A minibinder against a META domain protein from Photobacterium damselae

Our starting design is a 67-residue minibinder that lays two helices and their connecting loop across the strands of a META domain-containing protein from Photobacterium damselae. The structures and binding effects we follow are all computed, and none is measured.

The target: MKKWLFLMVAASSAAMLSGCDTQSTSPTTKGIDDQALIGTWQCKYAAPYNSIDLQVTSTNSYSKDGNANIVYKLSSVNSEDQPLMFMAAGQGTWKVTGKTLTLDIPQYTVSTNSNSLAAEEQRASLQKQFDQDEKFESEILRLNDKELVFVDTEGVSCQRVLTK

The starting binder: MSKKKKKSSESEAILASLIKKAAFNYKDDDDFKRIVIEEIGEFAYESYGDDPELMKKVAKRLLDALQ

The two are predicted to dock like this:
Amino acid sequence: MKKWLFLMVAASSAAMLSGCDTQSTSPTTKGIDDQALIGTWQCKYAAPYNSIDLQVTSTNSYSKDGNANIVYKLSSVNSEDQPLMFMAAGQGTWKVTGKTLTLDIPQYTVSTNSNSLAAEEQRASLQKQFDQDEKFESEILRLNDKELVFVDTEGVSCQRVLTK
Amino acid sequence: MSKKKKKSSESEAILASLIKKAAFNYKDDDDFKRIVIEEIGEFAYESYGDDPELMKKVAKRLLDALQ
Repeated sequence: MKKWLFLMVAASSAAMLSGCDTQSTSPTTKGIDDQALIGTWQCKYAAPYNSIDLQVTSTNSYSKDGNANIVYKLSSVNSEDQPLMFMAAGQGTWKVTGKTLTLDIPQYTVSTNSNSLAAEEQRASLQKQFDQDEKFESEILRLNDKELVFVDTEGVSCQRVLTK
Repeated sequence: MSKKKKKSSESEAILASLIKKAAFNYKDDDDFKRIVIEEIGEFAYESYGDDPELMKKVAKRLLDALQ
């Protein structure tokens, strides 16, 4: 299953080996202070998708009441005449157990900036991939006022967004 | 020329739909809503910044959504 689009949410737990039980290993040491996660974070990375590379910016908000909002902005790097953007937006809940962040985003809506047949085919393909994922787990390596880093993310770093 | 006008009108409609969805979906999270709407604006500028008439229309919609 392709879970690269959810790398930041540790559903990129494609790096989760073997673990036959999904949650038996989560709380092994001192936990993360989930109050430090509250706010808005922006992560930037590249993700291969089919035959193209997508530049991804995710913007995640984590509210004190346990609500989460996430938007992915995905841009094609090979567009010359018609730059293509896709946005996948979803709402759900978050929690931290031990060092593990869990996001439960039951549905996403994928949109594109183009009416072309190629853009619609890619939008529909992305929508299908987002529809197939139910929950995401990510083990937090480091969390402070500026940075959020996950154990299994390669080249992905998230920075806190200053709000007014 | 006329092809660019038609594409510009279609692009405005798509961007307006994105802005409207963001304003509705995130109406209870003002900080997040603002960030998302600004990201739509950045994308519009990166994609269509050479079209000042489109950008003028999009900017108006962005401002309306941030009220």

From the first helix, L18 rests on target S111 and Y26 on target N69, V71 and Q91. In the loop, D29 hydrogen-bonds to target S61 and N69. The second helix brings F32 against the target around I70, E39 to target Q42 and T59, and F43 to target M85 and N113. Each candidate is built from the best design so far, which we call the reference, and compared with it.

We begin in the first helix. With K3->E, the binder may well bind just as before. Neither side chain holds a steady contact with the target, which probably explains why reversing the charge matters so little. We keep the lysine.

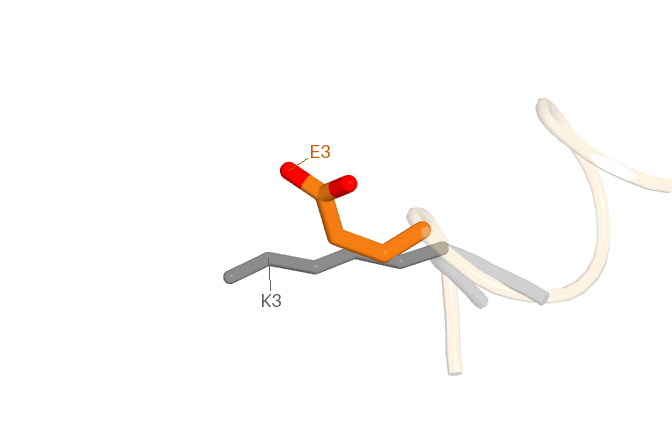
K3->E, with no target residue near enough to draw; in the close-ups the old side chain is gray, the new one orange and the target's residues blue. The close-ups each come from a single predicted structure, whose polar contacts are dashed; only those that persist from model to model count as bonds in the text.

Next to the reference, the L18->I candidate is predicted to bind about equally well. Leucine leans on target S111, whereas isoleucine, branched nearer the backbone, only grazes target M87 and T112. The two appear interchangeable, and leucine stays.

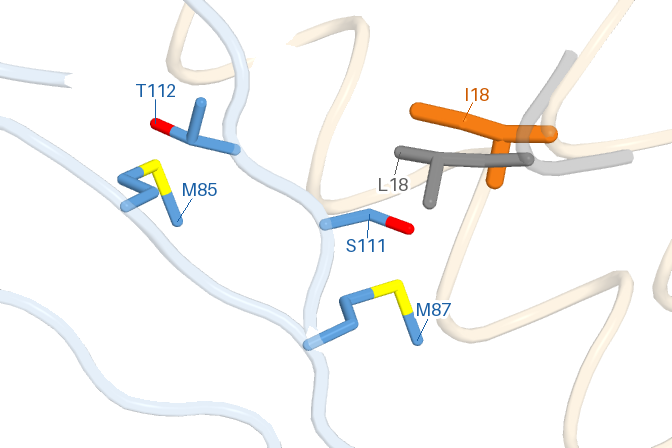
L18->I beside target M85, M87, S111 and T112.

In the second helix, Y48->F keeps predicted binding steady. Either ring just brushes target N113, so the hydroxyl seems to contribute little. The reference is unchanged.

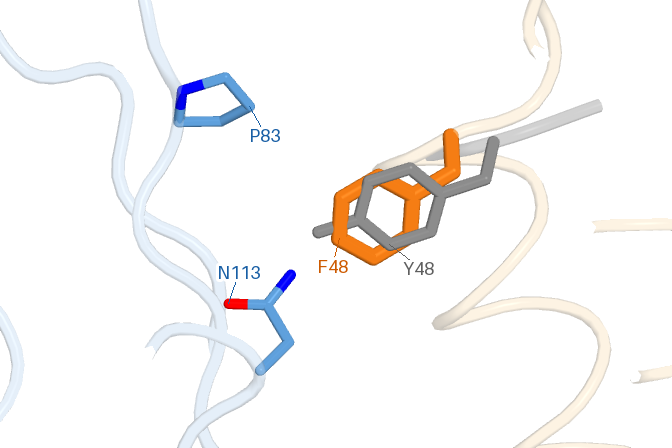
Y48->F beside target P83 and N113.

Now K7->R and L18->M, both in the first helix, make the binder a better one in the prediction. Position 7 has no lasting contact either way. Methionine keeps target S111 and adds target M87, a plausible partner for a flexible, nonpolar chain. Elsewhere, binder F43 gains target K73, while Y26 loses target N69 and V71. Methionine is the likelier cause, but we cannot separate the substitutions, and both enter the reference.

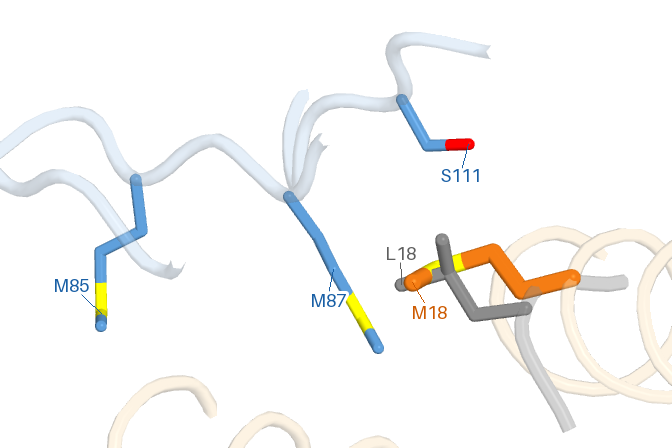
L18->M beside target M85, M87 and S111.

With F43->L, the binder is expected to bind less avidly. The phenylalanine spreads over target K73, M85, F86, M87 and N113, and leucine retains only M85. This patch apparently needs the breadth of a ring, so F43 stays.

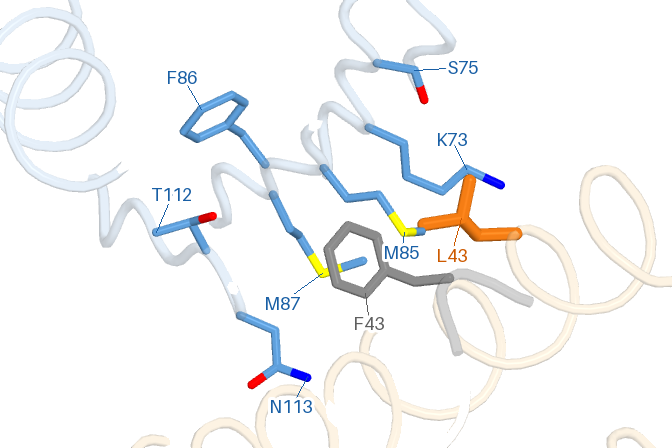
F43->L among target K73, M85, F86, M87 and N113.

Against the reference, the Y26->T candidate is predicted to bind worse. The tyrosine lies against target A89 and Q91 and hydrogen-bonds to the backbone of A89. With threonine, no reliable binding position emerges, perhaps because its hydroxyl sits on too short a side chain. We keep tyrosine.

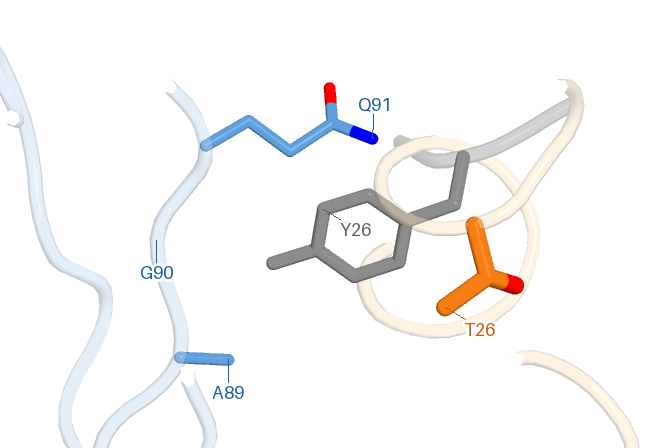
Y26->T beside target A89, G90 and Q91.

Here N25->Q and V36->A, one in each helix, raise predicted binding greatly. Asparagine skims target Q91 and T109, and the longer glutamine also skims A89, G90 and Q107. Alanine largely gives up valine's contact with target V71. These light contacts hardly explain the gain, but binder Y26 now regains target N69 and V71 and hydrogen-bonds to the backbone of I70. A smaller residue at 36 may let the helices settle differently, though neither substitution is tested alone. Both carry forward.

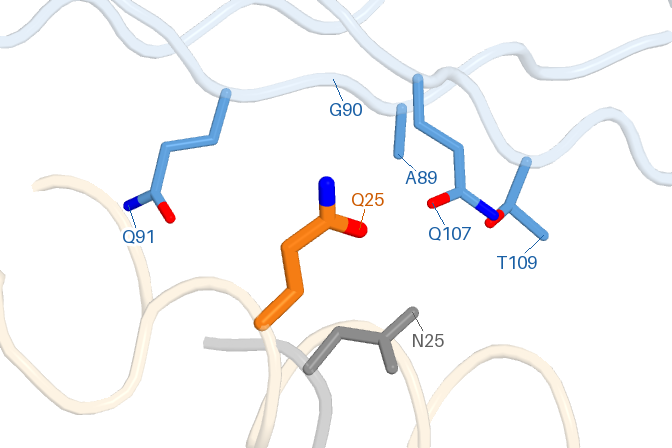
N25->Q beside target A89, G90, Q91, Q107 and T109.

Combining F32->I and F43->H makes the binder much weaker, according to the model. In the reference, F32 covers target S61 and N69 through V71, and F43 covers target M85 through M87, T112 and N113. The candidate cannot be placed with confidence. Losing one ring and making the other smaller and polar could each hurt, and we take neither.

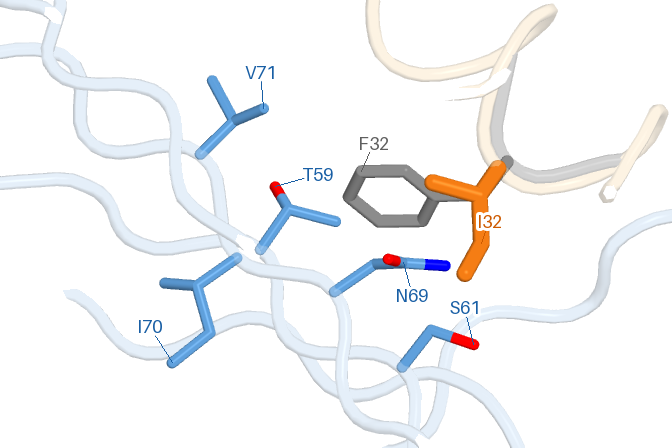
F32->I, with the variant laid onto the earlier pose, beside target T59, S61, N69, I70 and V71.

With I35->F and A36->I in the second helix, the binder may well bind far less avidly. Both old residues only brush the target. Now phenylalanine presses on target Q42, T59, V161 and L162, and isoleucine on target T59 and V71, while binder E39 loses its hydrogen bond to T59. More contact need not mean a better fit, and the added bulk may crowd the helix. The reference stands.

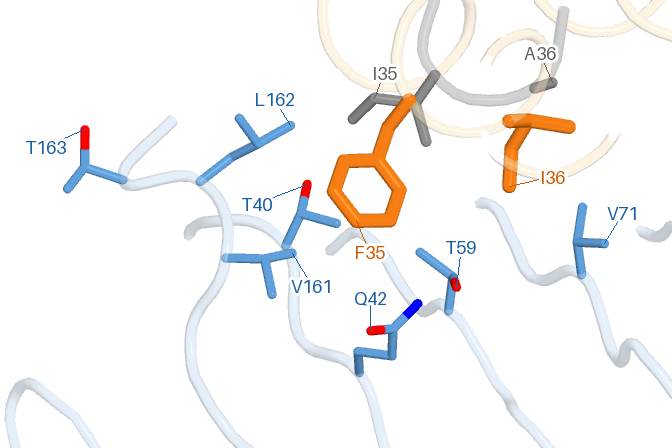
I35->F and A36->I near target T40, Q42, T59, V71, V161 and L162.

Next to the reference, the candidate with Y26->H and E39->F is predicted to bind far worse. Histidine holds only target N69, losing tyrosine's reach to V71 and A89 and its hydrogen bonds to the backbone of I70 and G90. Phenylalanine trades glutamate's hydrogen bond to target T59 and salt bridge with K73 for contact with T57, V71, Y72, K73 and M87. Either could be responsible, and both are dropped.

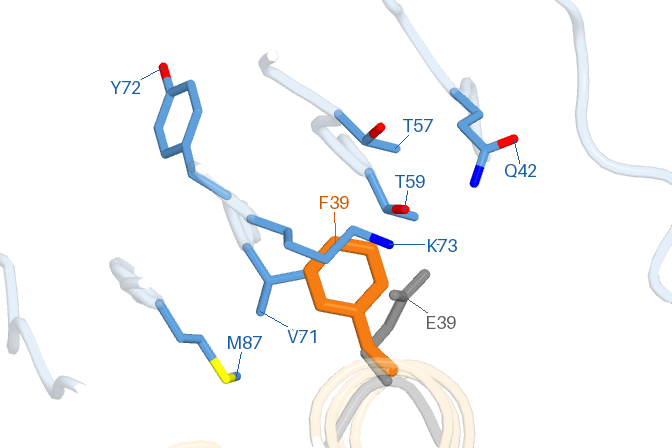
E39->F among target T57, T59, V71, Y72, K73 and M87.

On its own, F32->L sharply lowers predicted binding. The ring's seat over target S61, N69, I70 and V71 gives way to no dependable pose. Leucine is also hydrophobic, so the flat shape and size of phenylalanine probably matter. F32 stays.

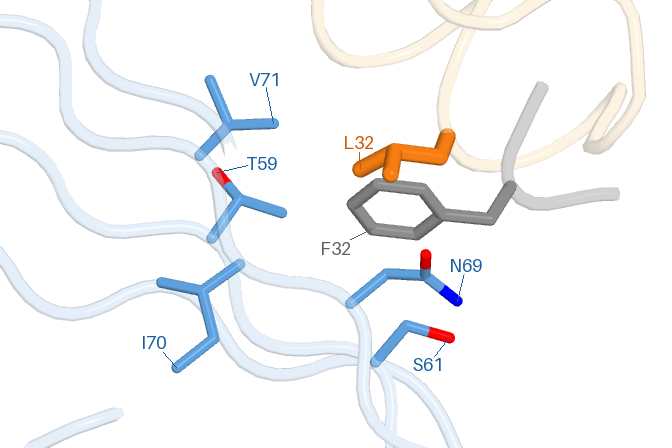
F32->L beside target T59, S61, N69, I70 and V71.

The pair Y26->A and E39->Q makes the binder much poorer in the calculation. Alanine removes the ring and the hydroxyl that can bond to the target backbone, while glutamine removes the charge that pairs with target K73. The binder's placement becomes uncertain. Earlier candidates make us suspect position 26, without proving it, and we keep neither.

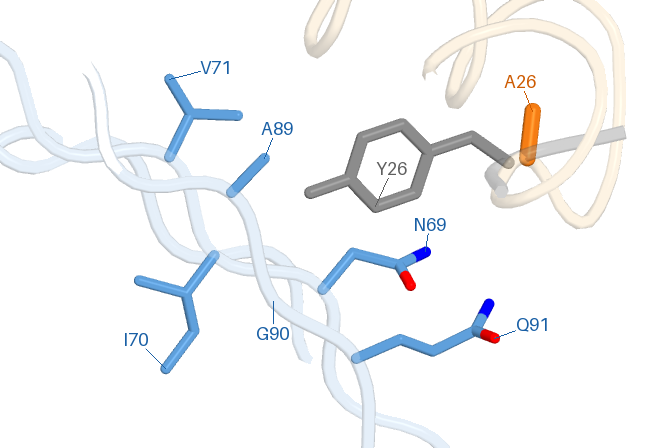
Y26->A, with the variant laid onto the earlier pose, beside target N69, V71, A89 and G90.

With Q25->Y and E39->D, the binder is expected to bind far less avidly. A bulky ring replaces a light touch around target Q91, and a shorter acid replaces the one reaching target T59 and K73. There is no trustworthy pose to tell us which matters, and the reference remains.

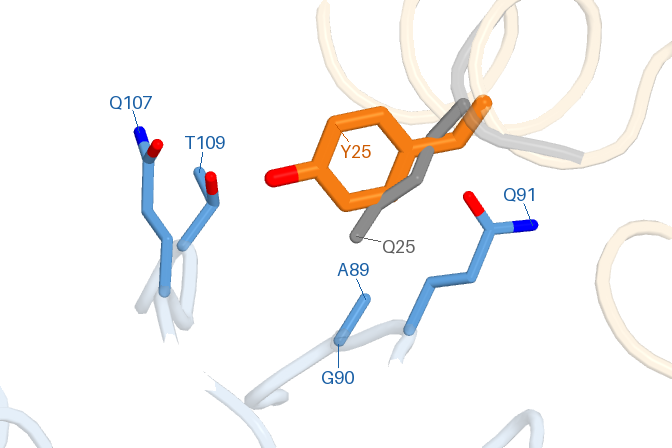
Q25->Y beside target A89, G90, Q91, Q107 and T109.

Compared with the reference, the E39->L candidate is predicted to bind better. The hydrogen bond to target T59 and the salt bridge with K73 go, and leucine nestles against T59 and V71. Covering these small side chains with a nonpolar group may be worth more than polar bonds that must compete with water. So removing the glutamate need not be what hurt the earlier pairs. L39 joins the reference.

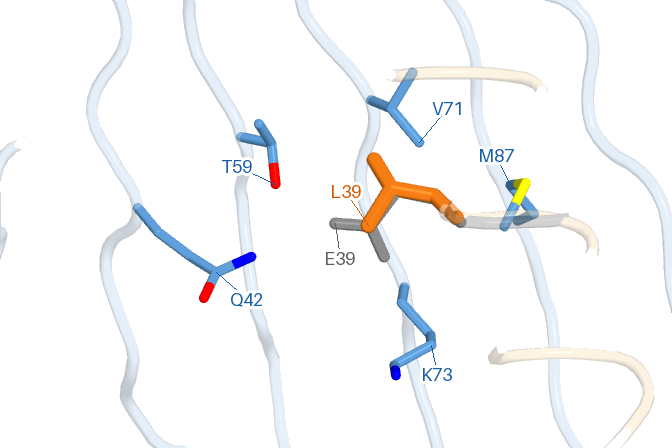
E39->L among target Q42, T59, V71, K73 and M87.

Here M18->L and F32->L lower predicted binding steeply. The binder shifts: position 18 moves from target M87 and S111 to M85 and N113, and position 32 keeps only N69 of its old patch, adding Q91. Binder Y26 loses its hydrogen bonds to the target backbone. This agrees with F32->L alone, and we reject the pair.

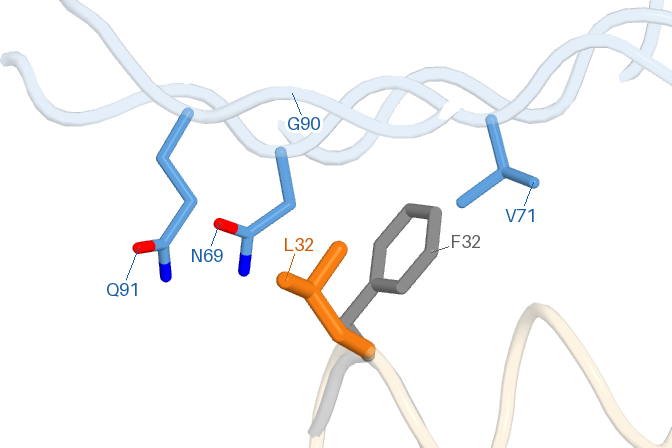
F32->L, with the old binder laid onto the new pose, beside target N69, V71, G90 and Q91.

Together, M18->R and A36->N make the binder's predicted hold far weaker. Arginine hydrogen-bonds to target S111 but gives up M87. Asparagine hydrogen-bonds to target N69, where alanine just grazed V71. Meanwhile binder Y26 loses target N69, V71 and its bond to I70. The new polar bonds seem not to repay that disruption, and neither substitution is kept.

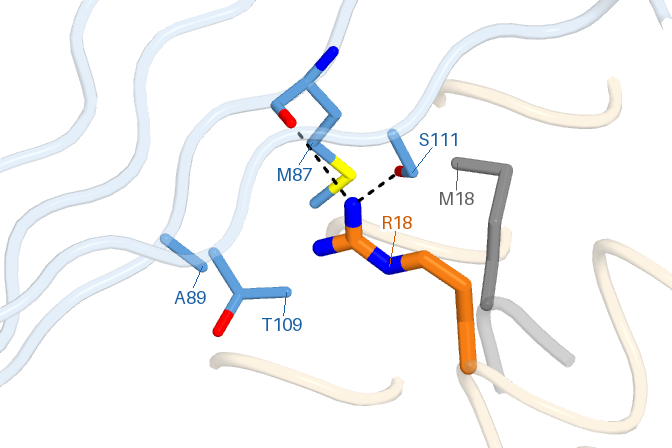
M18->R beside target M87, A89, T109 and S111.

The best design overall therefore carries K7->R, L18->M, N25->Q, V36->A and E39->L. It is predicted to bind far better than the start, with a confidently modelled interface.

Its sequence: MSKKKKRSSESEAILASMIKKAAFQYKDDDDFKRIAIELIGEFAYESYGDDPELMKKVAKRLLDALQ

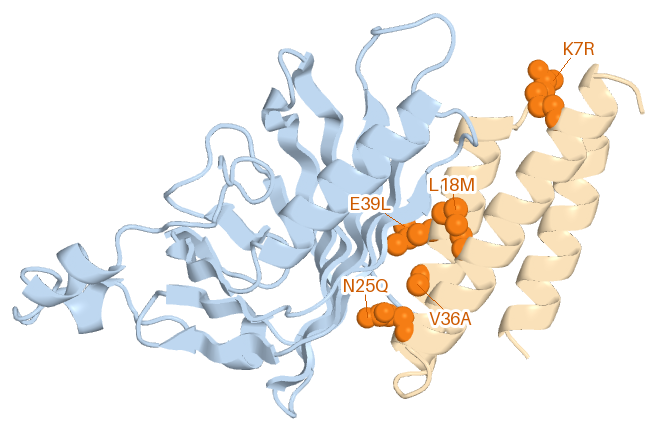
The whole final complex, with the target pale blue, the binder pale orange and side chains that differ from the start as orange spheres.

What does this target want? The predictions favor aromatic residues at binder positions 26, 32 and 43: tyrosine bonding to the target backbone at I70 and G90, phenylalanine over target N69 through V71, and phenylalanine over target M85 through M87. They favor leucine over glutamate at 39, against target T59 and V71. Methionine at 18, glutamine at 25 and alanine at 36 belong to favored pairs, so their individual value is less certain. Around this core, binder D29 bonds to target N69, E42 and E46 pair with target K73, and S47 and Y48 bond to target N113, though only position 48 is probed among these. The predictions argue against shrinking any of the three core rings and, more tentatively, against added bulk at 35 and 36 or polar replacements at 18 and 36.